# Minibinder variants against a Rhodoblastus chemotaxis protein

The target was a chemotaxis protein from Rhodoblastus.

Target sequence: MRKNILAAASGAILALSPMAFAHPADKYIAKAMLMTAAADVTFDSKHAFEEFNMGRGKFLTGMTGNIYVFCFNAADGKFVAQGNVNAKDLLGTDVRALKDPTGKAYGEEIYAAGQKEGVIGEVTYMFGKPTDPKPAHKTSYVTRVNADYACGVGYYD

Starting binder: MKEIIKIIMDENDEDKAIEFARKHGFVTDDSDLIFAYLFAAYQIAKKGGNKKLIEMVLKEIEELLSE

All structures and binding effects here were computed, and would need confirming by experiment.

## Helices 3 and 4 around target M35

Where D32N, A41H and E60M were made together, predicted affinity fell sharply. The variant could not be placed reliably on the target. In helix 3, D32 had made no lasting contact and A41 had rested on target M35 and T36, while E60 in helix 4 had formed a salt bridge with target K31. Crowding by histidine was a plausible cause, but the mutations could not be separated.

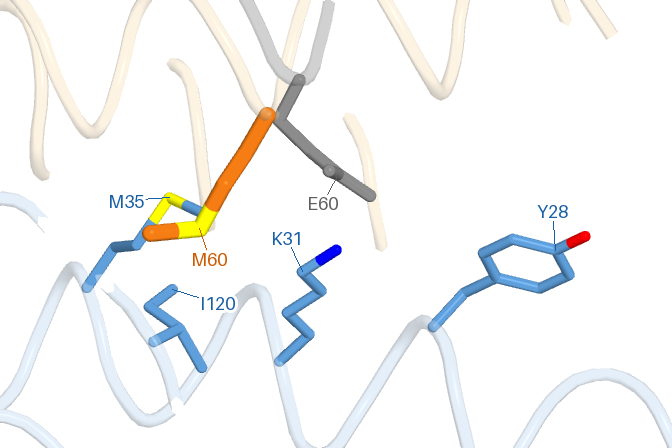
E60M laid onto the parent pose near target K31 and M35, with the old side chain gray, the new one orange and target residues blue. These views use one predicted model apiece and draw its polar contacts as dashes; the text goes by what most predictions agree on, which may be fewer bonds.

For E60Q, the computed call was better binding. Glutamine gave up the salt bridge but stayed against target K31 and hydrogen-bonded to the backbone of target K31 and A32. Binder L38 and M56 also gained contact with target M35. A neutral amide, able to donate hydrogen bonds, may have suited this partly hydrophobic spot better than a charge. This variant became the parent sequence.

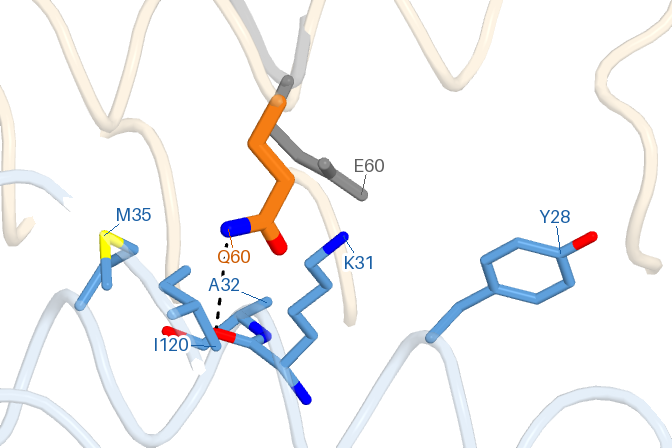
E60Q with target K31, A32 and M35.

The predicted affinity of A40M, A41F and K52V combined was severely compromised, and no dependable binding mode emerged. Binder A40 had grazed target T36, A41 had sat on target M35, and K52 in helix 4 had touched target G118. Two bulky replacements in helix 3 may have held it off the surface, although neither was tested alone.

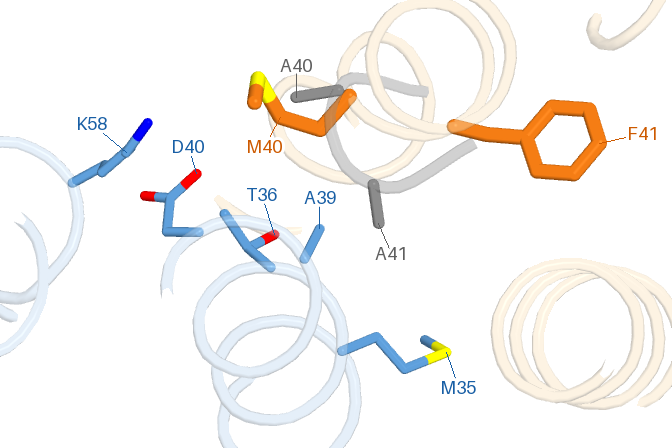
A41F and A40M near target M35, T36, A39 and D40.

With L38T, the binder appeared in the model to bind far less tightly. This helix 3 leucine had covered target A32 and M35, whereas the variant had no trustworthy placement. Threonine is shorter, more polar and less suited to helices, so it probably could not fill that hydrophobic space.

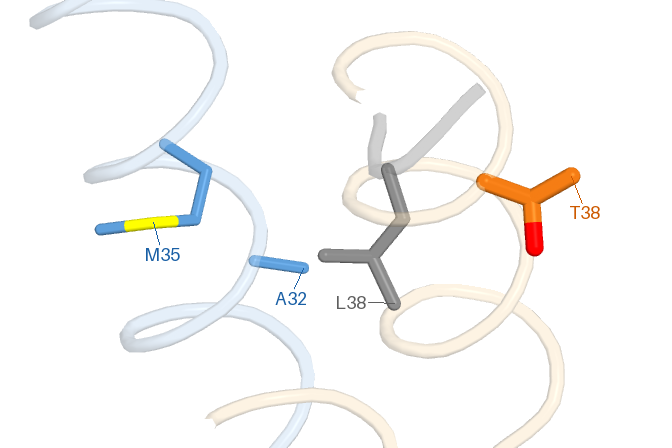
L38T laid onto the parent pose beside target A32 and M35.

## The loop leading into helix 3

V27D, D29E and L33K together were predicted to leave complex formation about unaffected. Loop positions 27 and 29 made no lasting target contact before or after. In helix 3, K33 kept the leucine's contact with target I29, presumably through its aliphatic stem, and added a hydrogen bond to target T61. The mutations were not kept.

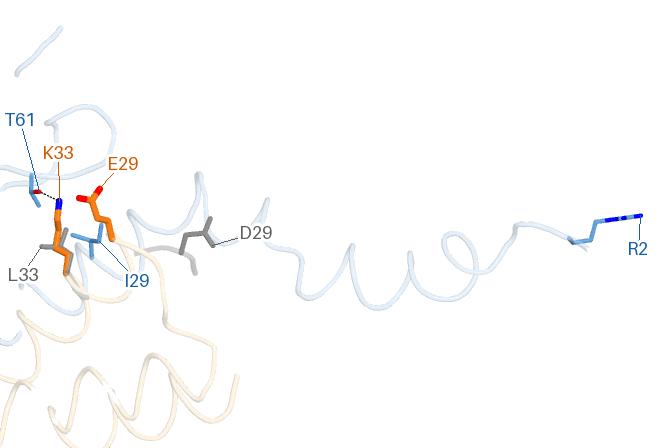
L33K and D29E with target R2, I29 and T61.

For the T28S variant, binding was expected to be on par with the parent sequence's. Removing this loop residue's methyl group ended its contact with target A25, while binder E67 gained a hydrogen bond to target Y28. The lost contact seemed to matter little, and the parent stood.

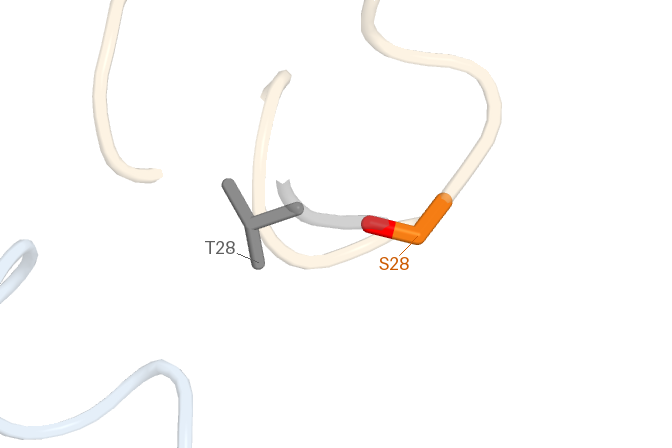
T28S, with the old binder laid onto the new pose and no target residue close enough to draw.

## Position 41 and the start of helix 4

Where A41R was made, modelled affinity dropped steeply. Alanine had fitted against target M35, but with arginine no convincing complex formed. This single mutation suggested that the site could not accommodate a long, charged side chain.

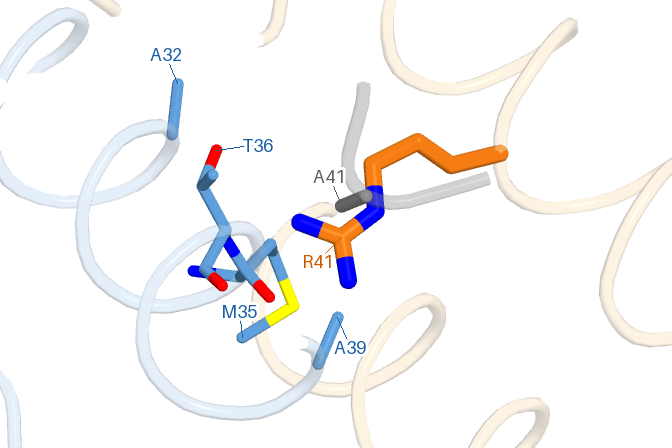
A41R laid onto the parent pose among target A32, M35, T36 and A39.

For N50T, the computed call was much worse binding. The asparagine, in the loop before helix 4, had only brushed target T42. Threonine instead touched and hydrogen-bonded to target E117, with the binder in a different pose. The new bond therefore belonged to another arrangement, and the contacts did not explain why the original one was lost.

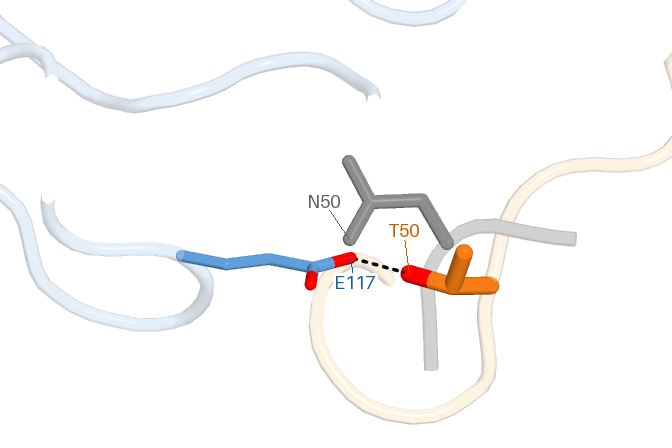
N50T near target E117, with the old binder laid onto the new pose.

The predicted affinity of L53P was badly compromised. Leucine had lain against target A38 and A39, and the variant found no reliable position. Proline lacks a backbone NH and may have distorted helix 4.

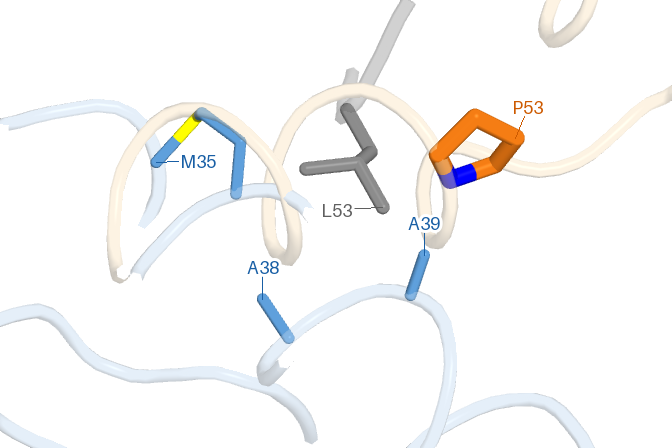
L53P laid onto the parent pose near target M35, A38 and A39.

With L53H, the binder was modelled as binding less tightly. Histidine kept contact with target A38, lost A39, and reached target T42 and V145, hydrogen-bonding to the latter's backbone. Despite these additions, a rigid polar ring seemed a poorer match for the small, nonpolar target residues.

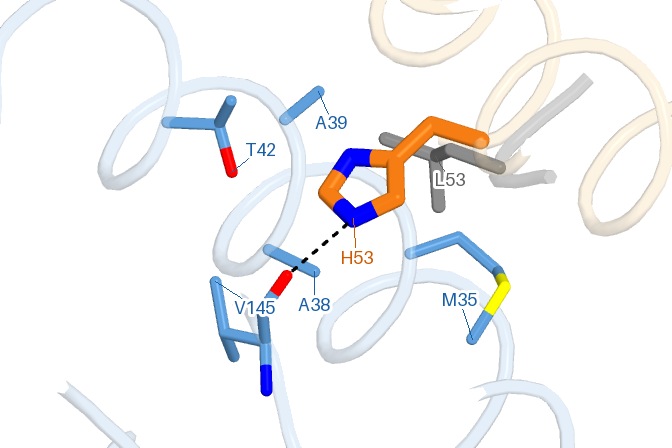
L53H with target A38, A39, T42 and V145.

D10N, I34M and L53A together were predicted to favor complex formation. Position 10 in helix 1 stayed clear of the target. In helix 3, M34 kept the isoleucine's contact with target Y28 but not I29, and A53 no longer made a lasting contact. The pose shifted: binder Y37 gained contacts with target I29 and T36, and L33 with target T61, while D30 and M56 lost some of theirs. Smaller bulk at 53 may have let helix 3 settle, but no mutation could be credited individually. All three entered the parent sequence.

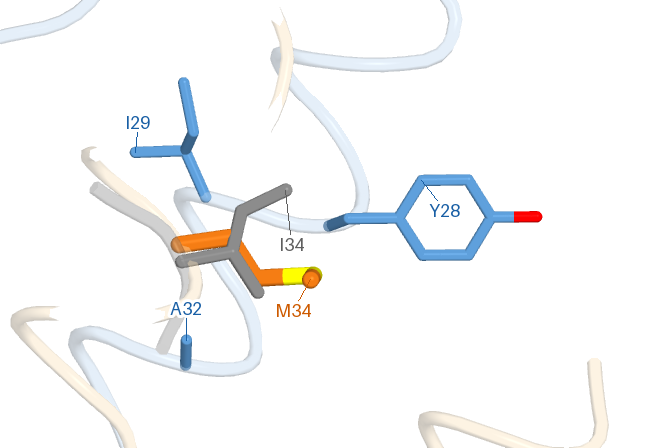
I34M with target Y28, I29 and A32.

## The target-facing side of helix 3

For the A41V variant, binding was expected to be far weaker than the parent sequence's. Alanine's fit against target M35 gave way to a complex too uncertain to interpret. Valine is uncharged and only modestly larger, which pointed to tight space here, though its lower helix propensity could also have contributed.

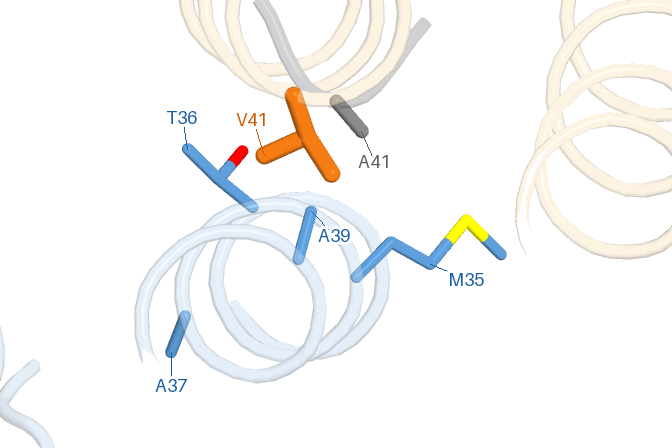
A41V laid onto the parent pose near target M35, T36 and A39.

Where L33K, K47A and M56T were combined, predicted affinity plunged and no credible pose remained. Binder L33 had contacted target I29 and T61, K47 had lain on target F43, and M56 in helix 4 had touched target G118. L33K had been tolerated earlier, so suspicion fell on the two shortened side chains, though the parent sequence had also changed since then.

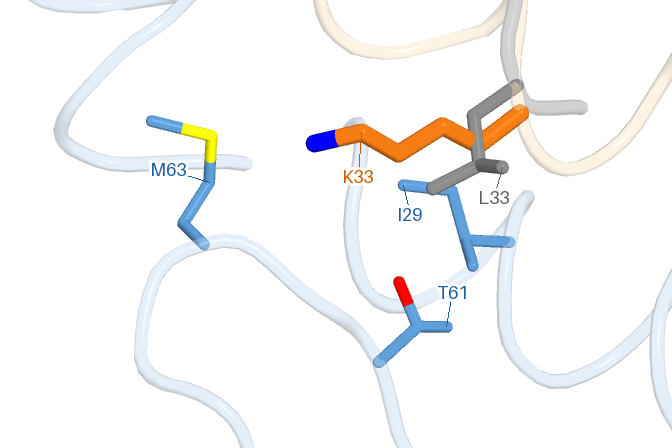
L33K laid onto the parent pose near target I29, T61 and M63.

For Y37E, the computed call was far worse binding, with no well-defined complex. The tyrosine had nestled among target I29, A32, M33, T36 and T61. It had also hydrogen-bonded to the backbone of target K58 and, through its own backbone, to target T36. Glutamate probably failed to replace the ring's broad surface and brought a charge into a largely nonpolar pocket.

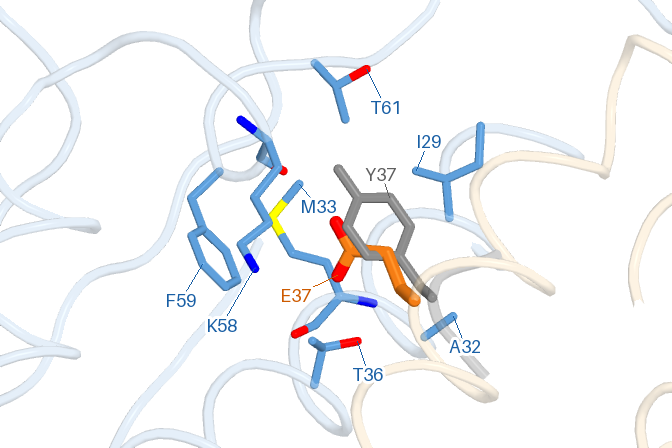
Y37E laid onto the parent pose among target I29, A32, M33, T36, K58 and T61.

The predicted affinity of K47R was essentially unaltered. Arginine lay on target F43 as lysine had, suggesting that either long side chain could cover the ring. It also came near the like charge of target R2, which may have offset any benefit. Lysine was retained.

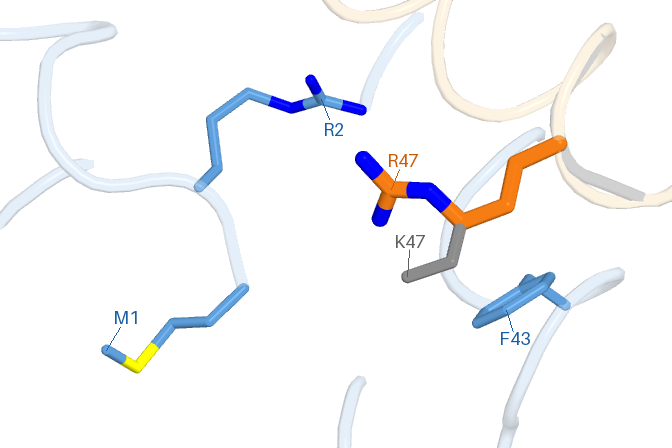
K47R with target R2 and F43, the old binder laid onto the new pose.

## Helix 4 and the C-terminus

With E67V, the model had the binder holding the target less tightly. The terminal glutamate had touched target Y28 and formed a salt bridge with target K31, and valine did neither. Contacts elsewhere were reshuffled, with gains for binder A41 and M56 and losses for L33, Y37 and L64. The charge pair had probably helped to secure this end.

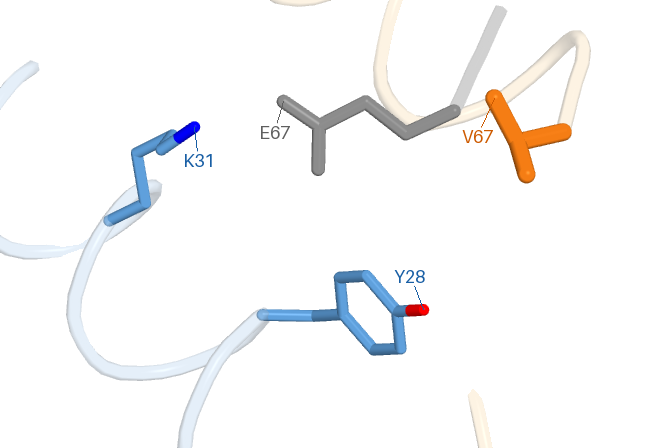
E67V with target Y28 and K31.

Q60I was predicted to strongly disfavor complex formation. Glutamine, in this parent, had rested on target M35, and isoleucine touched both target K31 and M35. However, the pose moved, binder L64 lost target K31 and A32, and Y37 lost its side-on contact with target T36. The branched, nonpolar side chain seemed to gain local contact at the expense of the wider fit.

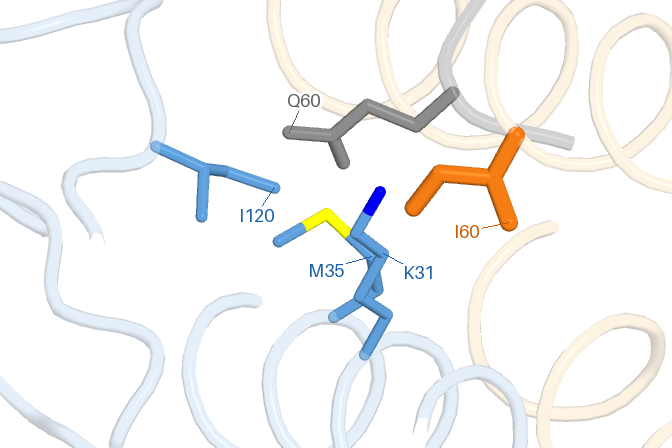
Q60I near target K31, M35 and I120, with the old binder laid onto the new pose.

## The interface rim and helix 1

For the variant carrying D30E, A41G and M56N, binding was expected to be weaker than the parent sequence's. Loop position 30 skimmed target A25 either way. Glycine lost alanine's contact with target M35 and only grazed target T36 and A39, while N56 no longer reached target G118. The pose shifted, and binder L33 and L64 lost contacts, although Y37 gained a hydrogen bond to target T61. Reduced nonpolar contact was a possible cause, but could not be assigned to one mutation.

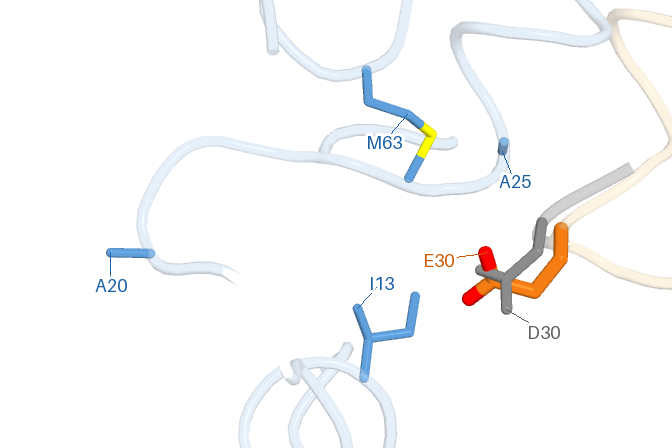
D30E with target A20, A25 and M63.

Where E3K was made, predicted affinity climbed. Neither side chain at this helix 1 position made lasting contact with the target. Instead, helix 2 engaged the target's N-terminal segment: binder E14 hydrogen-bonded to the backbone of target L6, and D15 touched target K3 and bonded to the backbone of target N4. Binder L33, Y37 and L64 each lost a contact. The charge reversal presumably acted indirectly, by a route the contacts did not reveal. It was carried forward.

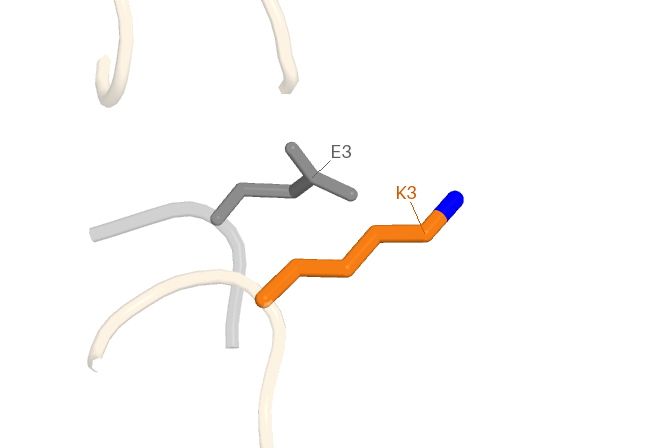
E3K, with no target residue close enough to draw.

## What the predictions favored

The best design carried E3K, D10N, I34M, L53A and E60Q. It had a confidently modelled interface and was predicted to bind far better than the starting binder.

Final binder: MKKIIKIIMNENDEDKAIEFARKHGFVTDDSDLMFAYLFAAYQIAKKGGNKKAIEMVLKQIEELLSE

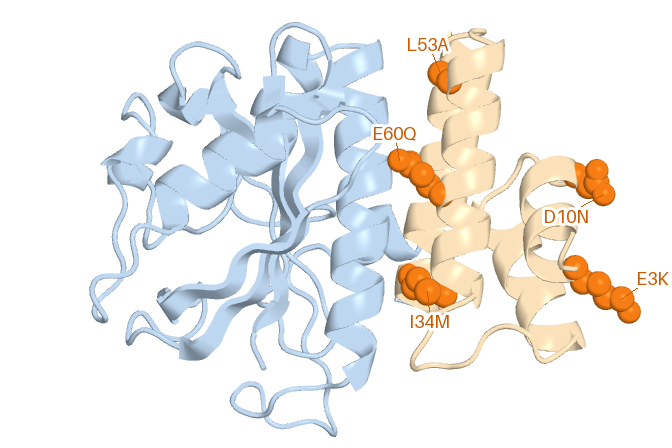
The whole final complex, with the target pale blue, the binder pale orange and side chains that differ from the start as orange spheres.

The predictions favored a hydrophobic helix 3 laid along the target helix spanning Y28 to F43. Its core was binder Y37, combining an aromatic ring with hydrogen bonds, L38 over target A32 and M35, and the small A41 against target M35. Binder M34 and I44 flanked them, and either lysine or arginine at 47 served against target F43.

On helix 4, the models preferred glutamine at 60 to glutamate or isoleucine, and a terminal glutamate paired with target K31. Alanine at 53 was accepted, though only tested alongside other mutations. Binder E14, D15, I18 and D32 met the target's N-terminal segment, but their importance was not tested individually.

The predictions argued against enlarging binder A41, putting short polar or charged residues at 37 or 38, placing proline or histidine at 53, and replacing N50 with threonine. They favored preserving the fit of helix 3 over adding local contacts that disturbed it.